The target was an OmpR/PhoB-type domain-containing protein from Streptosporangiales.

Target sequence: MRYRVLGPLDVQGPEGPVALSPKLRDLLATLLCHAGRPVSPGRLADVLWAGRPPGAAAETLRGYVHHLRRALGPGRLASHPAGYVLHVAAGELDATAFTAAVDRGRDAWAAGRPREAAEAFETALALWRGGAAYEEQDHLAPVHQEALRLGELRSSAVEEALEARLALGCDADLIGRLRNLVRLTPLCERPRARLALALYRTGRTAEALEVCRQGRHLLAEELGLDPGPELTALEAAILRHDPALTTHTAPGLTPSA

Starting binder sequence: GRVRVAQAFAEALLAFVAALGDLPRRFEYRLLTFIWLFRRAESDDERDDIVDQLDDIIDVIDGEADKDDEGLMDAIRALRRVIDAYRRARRQ

Predicted starting complex, target first:
């Protein structure tokens, strides 16, 4: 059994795709958010009907559970005194694989192994098939909360993968991504500093200085602020051609800019 | 008008960023990006969507927050009040 939730919900059984009605997909998504833990029938009814269950909600839910249990096959959806438990084995849920890969990337980064970190973060990010987790079930409160959590972890993984690749000296290959990140987050100083540094290291000094100038202008215009120390020190170092700018450092250990 | 509402959001968001402490830097980036997007929004529907997204990130931060961090909890409550005031004004 394979559950892919980093995008539209996709369910693959041993014999191929598992077809589920919209309500069964909602039930499955709710159970996947609590995988391995019981969810009470009352809680499930509240989720499935937005706190307004029909008068026959208990009977209707038992019917949905029966149909879902048959669709998933034996040993997967169990009854428990506290409710229903969806059993998900290791490797069956892409959200679990995603979280584990991010953890491996973070462990490798902390151990000073930037190549292994970059590969783990890229493996994690490659599991995503859409703009949000559980794209079709975000109207369900616990599913919406899990989708937000996974989305924030994805955003963190993008930044951490970028840092690992920069530590490996992949400056030229990253300029396009850094420009896009600056475009999407123009008031954030760190993406801009990273773009300027990558431009400088690849011999594009005039462009690097223009990126810094644009940052100063936007911060002053939009926030009434001067740039912080990272962008300020970087611009000064570029102007003097500081040799430290061409030295790549181990992950987690950065020289002052 | 819209300039004053955008300025009120920017001030509340900057105060909130200052209160984040040890929370991940990605939250700072998201909040600064909301200031940029809100000022650039071309329709009330766009602004409503941006405010909905801001509300979502506040809920994530609240879920990760140390409840004994009074400064952060005060900042969360203050920002929610600004959101509520925006939504009330939109309904009028």
């Amino acid at each position: 059994m394979r559950y892919r939730v980093l995008g539209p919900l996709d369910v693959q059984g041993p014999e191929g795709p598992v077809a589920l009605s919209p309500k069964l997909r909602d039930l499955l998504a709710t159970l996947l958010c609590h995988a391995g833990r019981p969810v009470s029938p009352g809680r499930l009814a509240d989720v499935l009907w937005a706190g307004r269950p029909p008068g026959a909600a208990a009977e209707t839910l038992r019917g949905y559970v029966h149909h879902l249990r048959r669709a998933l096959g034996p040993g997967r959806l169990a009854s428990h005194p506290a409710g229903y438990v969806l059993h998900v084995a290791a490797g069956e849920l892409d959200a679990t694989a995603f979280t584990a890969a991010v953890d491996r990337g973070r462990d490798a980064w902390a151990a000073g192994r930037p190549r292994e970190a970059a590969e783990a973060f890229e493996t994690a990010l490659a599991l995503w098939r859409g703009g949000a987790a559980y794209e079709e079930q975000d109207h369900l409160a616990p599913v919406h909360q899990e989708a937000l959590r996974l989305g924030e972890l994805r955003s963190s993984a993008v930044e951490e993968a970028l840092e690992a690749r920069l530590a490996l000296g992949c400056d030229a290959d990253l300029i396009g991504r850094l420009r896009n990140l600056v475009r999407l987050t123009p008031l954030c100083e760190r993406p801009r500093a990273r773009l300027a540094l990558a431009l400088y290291r690849t011999g594009r000094t005039a462009e690097a200085l223009e990126v810094c100038r644009q940052g100063r202008h936007l911060l002053a215009e939009e926030l009434g602020l001067d740039p912080g120390p990272e962008l300020t020190a970087l611009e000064a170092a570029i102007l003097r051609h500081d040799p430290a700018l061409t030295t790549h450092t181990a992950p987690g250990l950065t020289p002052s800019a | 008008g819209r300039v004053r509402v955008a300025q009120a959001f920017a001030e509340a968001l900057l105060a909130f960023v200052a209160a984040l402490g040890d929370l991940p830097r990605r939250f700072e980036y998201r909040l600064l990006t909301f200031i940029w997007l809100f000022r650039r929004a071309e329709s009330d529907d766009e602004r409503d969507d941006i405010v909905d997204q801001l509300d979502d990130i506040i809920d994530v931060i609240d879920g990760e927050a140390d409840k004994d961090d009074e400064g952060l909890m005060d900042a969360i409550r203050a920002l929610r009040r600004v959101i509520d005031a925006y939504r009330r004004a939109r309904r009028q």

Nothing was measured in a laboratory: the structures and the effects of the mutations were all computed predictions.

## Step 1: R25L

R25, on the binder's second helix, lay against target R190 despite their shared positive charge. Its mutation to leucine was computed to be unfavorable, and the starting design remained the incumbent. The variant could not be placed reliably on the target. Any relief from repulsion was perhaps outweighed by the loss of a long, polar side chain.

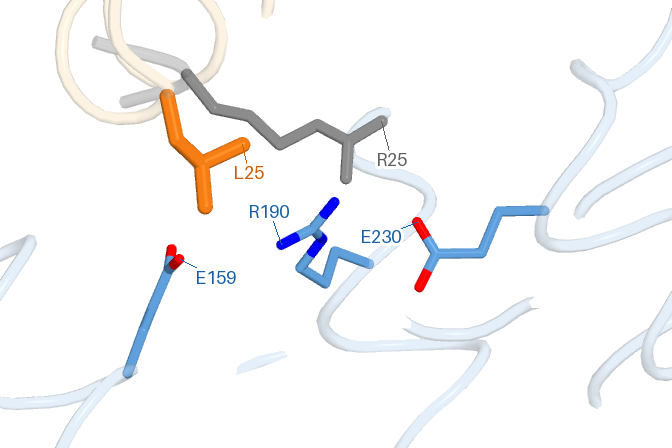
R25L with target E159, R190 and E230, showing the old side chain in gray, the new one in orange and target residues in blue. Each close-up shows one of several predicted models, with close polar atoms joined by dashes; the text follows the consensus of the predictions, so the two can differ.

## Step 2: F27Y

F27Y added a hydroxyl to a binder ring that rested on target E152. The mutation was computed to be favorable, and the variant became the incumbent. Y27 only grazed E152, so its direct contacts did not explain the gain.

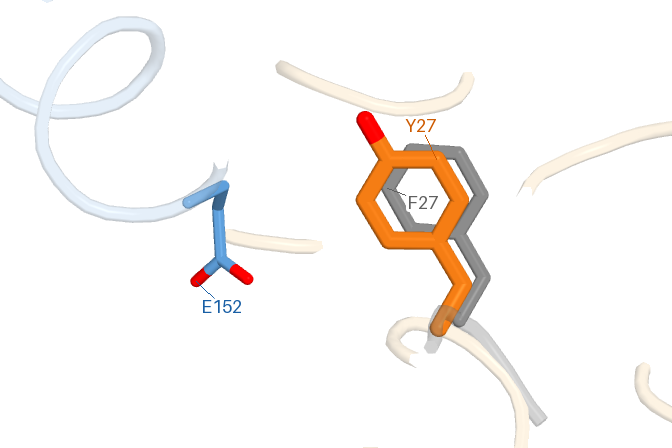
F27Y beside target E152.

## Step 3: W36D

Binder W36 covered target P186, L187, L218 and E222. Aspartate in its place was computed to be strongly unfavorable and was not kept. No dependable model of the complex emerged. The mutation probably removed a broad cover from a largely nonpolar patch while bringing a negative charge near E222.

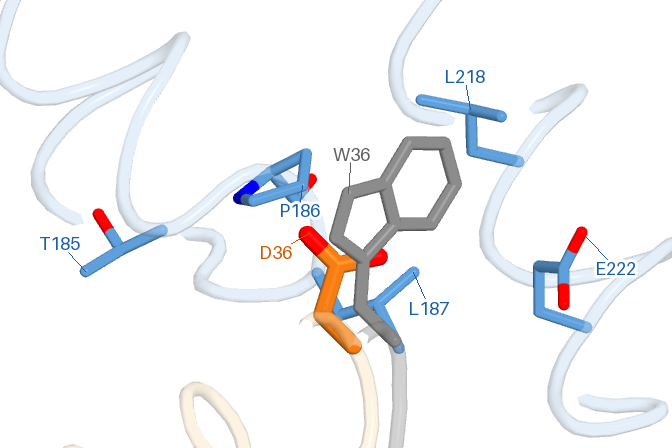
W36D laid onto the earlier design's pose, with target T185, P186, L187, L218 and E222.

## Step 4: R26K

In the incumbent, R26 leaned on target S155, and mutation to lysine preserved its charge. The computed effect was strongly unfavorable, so arginine stayed. The variant's position on the target was uncertain. Positive charge alone seemed insufficient here, and arginine's flat guanidinium group may have offered a packing surface that lysine lacked.

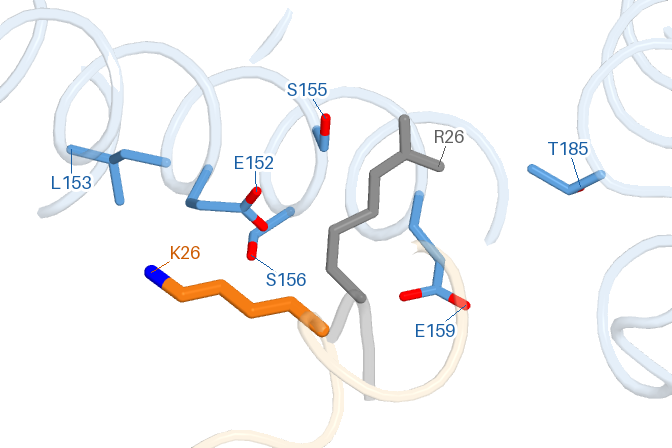
R26K among target E152, L153, S155, S156, E159 and T185.

## Step 5: R26W

The same arginine, resting on target S155, was next replaced by tryptophan. This was computed to be strongly favorable and gave a new incumbent. W26 hydrogen-bonded to target E152 and lay across S155 and S156, suggesting that this stretch of helix suited a flat side chain with a hydrogen-bond donor.

Contacts also shifted elsewhere. Binder R25 gained a salt bridge to target E159, and binder V60 reached target R149. Binder R39 traded a hydrogen bond to the backbone of target E222 for packing against that residue, while binder L14 lost touch with target L223.

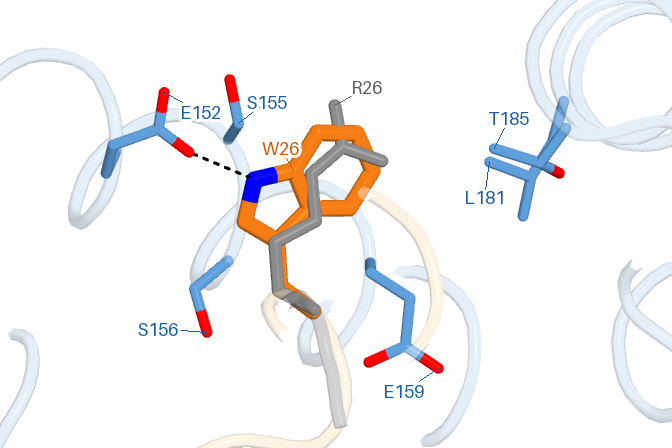
R26W among target E152, S155, S156, E159, L181 and T185.

## Step 6: D59N

D59, on the binder's third helix, only brushed target Q145. Exchanging its carboxylate for an amide was computed to be neutral, and the incumbent stood. N59 made the same glancing contact, so the charge at this peripheral position appeared to matter little.

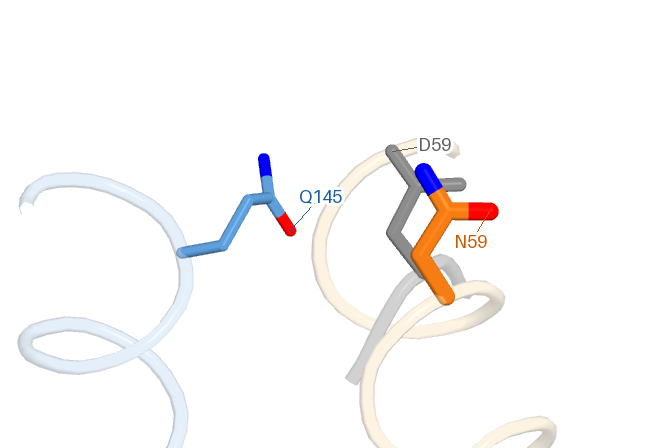
D59N beside target Q145.

## Step 7: R30N

Binder R30 formed a salt bridge with target E152. The shorter, uncharged asparagine was computed to be strongly unfavorable and was set aside. N30 still hydrogen-bonded to E152, which suggested that a neutral hydrogen bond was a poor substitute for the charge pair.

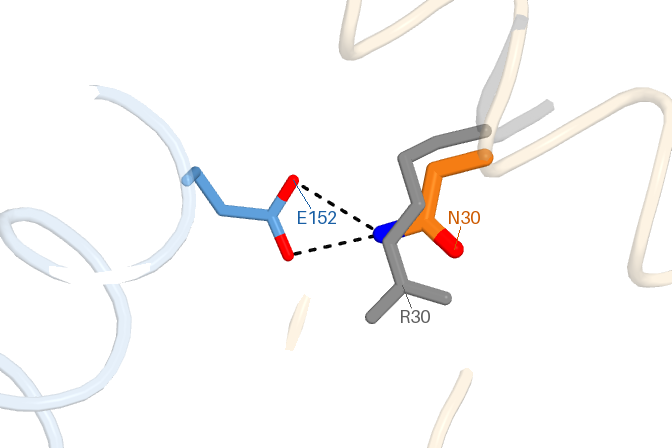
R30N beside target E152.

## Step 8: W26E and E64R

W26E replaced the binder ring that touched target E152, S155 and S156, while E64R reversed the charge of a third-helix residue with no lasting target contact. Together they were computed to be strongly unfavorable, and neither was retained.

E26 scarcely reached S155, although R64 formed a salt bridge with E152. Among other shifts, binder R25, D56 and I57 lost their contacts with target E159, L148 and E152, respectively. Trading the indole for an acid near target glutamates was a plausible cause, but the two mutations were not tested separately.

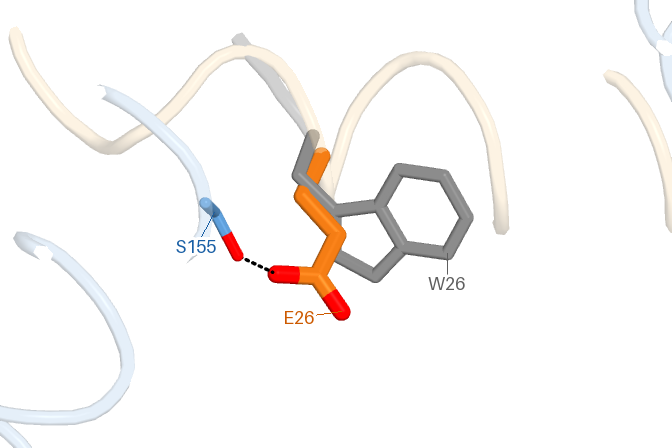
W26E with target S155, the old binder laid onto the new pose.

## Step 9: F16L

F16, on the binder's first helix, had no persistent contact with the target. Leucine there was computed to be neutral, leaving the incumbent unchanged. L16 likewise made no regular contact, and the binder seemed to accommodate either hydrophobic side chain.

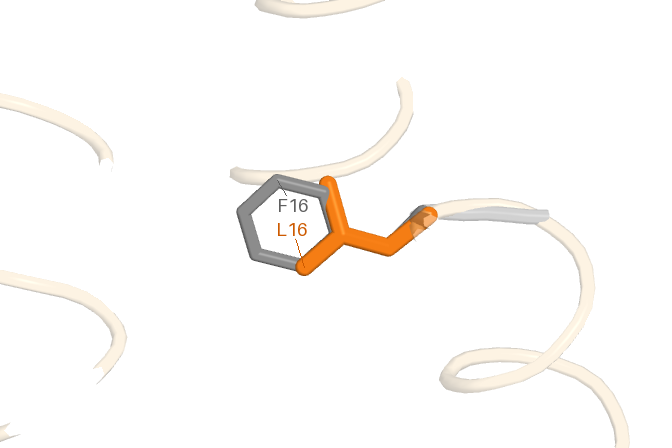
F16L, with no target residue near enough to be drawn.

## Step 10: I57L and L79V

Two conservative binder mutations came together: I57L at a residue lying against target E152, and L79V at a fourth-helix position outside the interface. The pair was computed to be favorable, and both passed into the incumbent. L57 still lay against E152, and V79 made no lasting target contact. A subtle adjustment of the binder's own packing was possible, but the contacts neither explained the gain nor singled out either mutation.

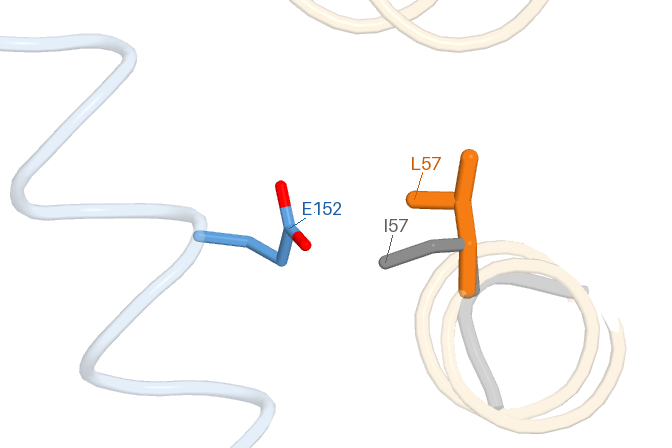
I57L beside target E152.

## Step 11: L32D and R40D

Binder L32 rested on target C188, and binder R40 formed a salt bridge with target E222. Turning both into aspartate was computed to be strongly unfavorable, so the incumbent held. The prediction gave no trustworthy arrangement of the two proteins. A charge in a nonpolar contact, repulsion from E222, or both could have been responsible.

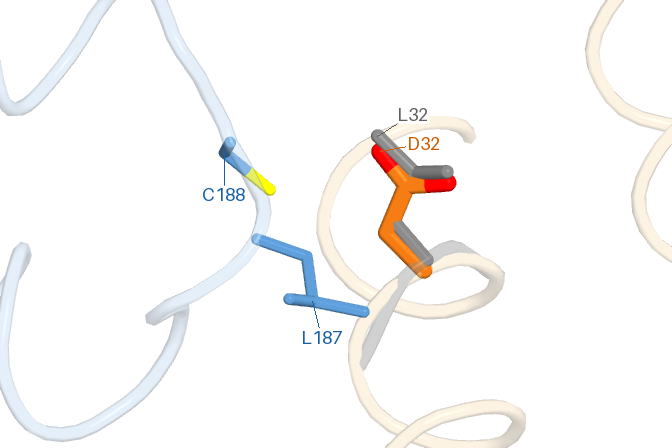
L32D laid onto the earlier design's pose, with target L187 and C188.

## Step 12: I35V

I35V trimmed one carbon from a binder side chain that touched target L187. The computed effect was neutral, and isoleucine was retained. V35 still met L187, so the smaller branched side chain apparently sufficed for this hydrophobic contact.

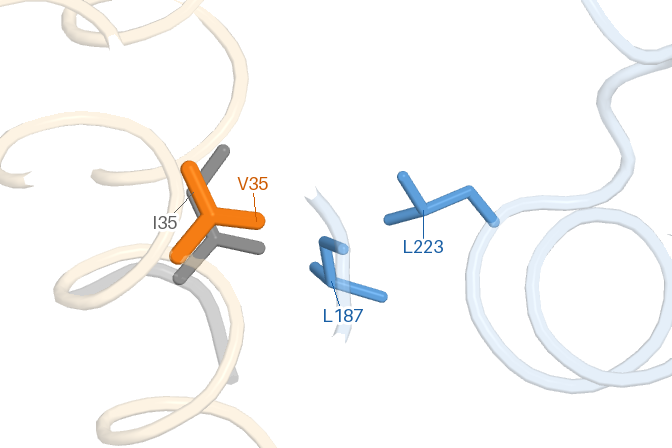
I35V with target L187 and L223.

## Step 13: R30M

Binder R30, still paired with target E152, was changed to methionine, which is long and flexible but uncharged. The mutation was computed to be unfavorable and was dropped. M30 made only marginal contact with E152. Taken with R30N, this pointed to a need for positive charge within reach of the glutamate.

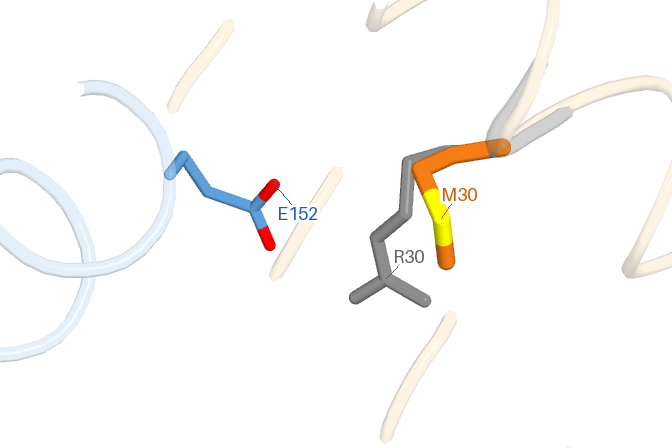
R30M beside target E152.

## Step 14: V60H

On the binder's third helix, V60 nestled against target L148, R149 and E152. Histidine was computed to be unfavorable there, and valine stayed. H60 kept the contacts with R149 and E152 but lost L148. The larger, more polar ring probably fitted less well against that leucine than the compact valine had.

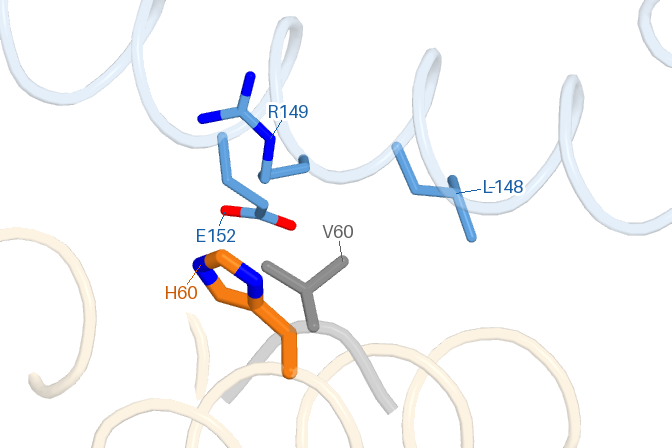
V60H with target L148, R149 and E152.

## Step 15: W36D and R40D

In the incumbent, W36 lay over target P186 and L187, while R40 paired with target E222. Aspartate at both binder positions was computed to be strongly unfavorable, and neither mutation was carried forward. The binder again lacked a reliable placement. W36D alone had been very costly in an earlier design, so this step could not establish how much R40D contributed.

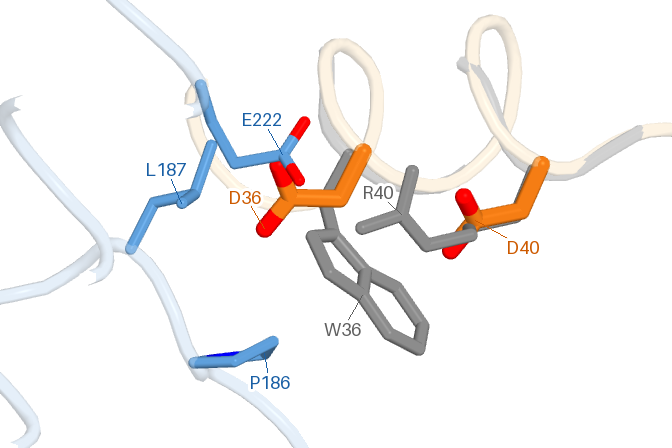
W36D and R40D laid onto the earlier design's pose, with target P186, L187 and E222.

## Step 16: R30N and R39N

Asparagine replaced two binder arginines: R30, salt-bridged to target E152, and R39, which both lay against target E222 and paired with its charge. The combination was computed to be unfavorable and did not displace the incumbent. N30 hydrogen-bonded to E152, while N39 hardly reached E222. The lost salt bridges were the likely cause, although the share due to R39N was unresolved. R30N alone had cost more, but against a different incumbent, so the comparison did not show that R39N helped.

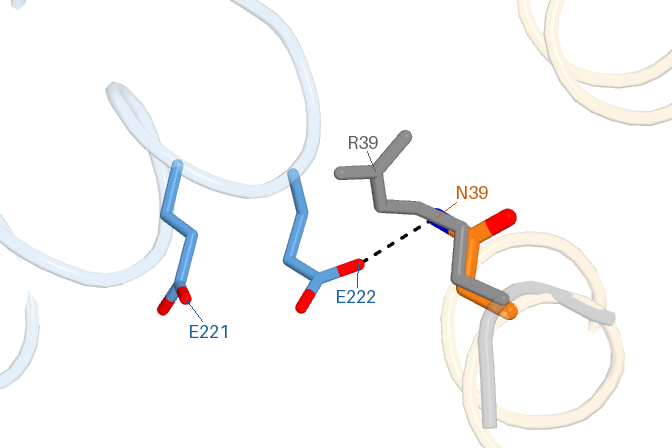
R39N with target E221 and E222.

## The resulting design

The best design was the incumbent from step 10, carrying R26W, F27Y, I57L and L79V. Relative to the start, these mutations together were computed to be strongly favorable, and the interface was predicted with confidence.

Final binder sequence: GRVRVAQAFAEALLAFVAALGDLPRWYEYRLLTFIWLFRRAESDDERDDIVDQLDDLIDVIDGEADKDDEGLMDAIRAVRRVIDAYRRARRQ

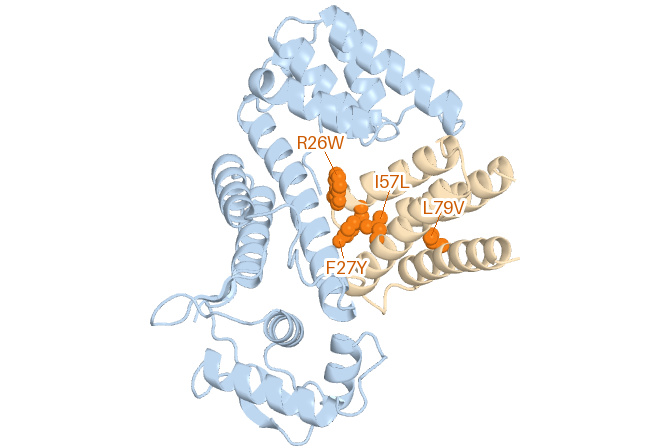
The whole final complex, with the target in pale blue, the binder in pale orange and the side chains that differ from the start as orange spheres.

The predictions favored an interface carried by the binder's second helix and supported by its third. Around target E152, they preferred binder W26, with its flat ring and hydrogen-bond donor, and the positive charge of R30. Compact, nonpolar V60 on the binder suited target L148. Binder Y27 and the L57 and V79 pair were also preferred, for reasons the contacts left unclear.

Along the target loop from P186 to C188, the favored design presented hydrophobic L32, I35 and W36, with valine tolerated at position 35. Binder R39 and R40 paired with target E222, although these arginines, like L32, were mutated only in combinations. Binder Y29 touched target E159, C188, R190 and P191 but was never varied.

The predictions disfavored lysine at binder position 26, asparagine or methionine at 30, aspartate at 36 and histidine at 60, as well as every combination that put an acid on the second helix. They also favored keeping binder R25 over leucine, despite the like charge of target R190 beside it.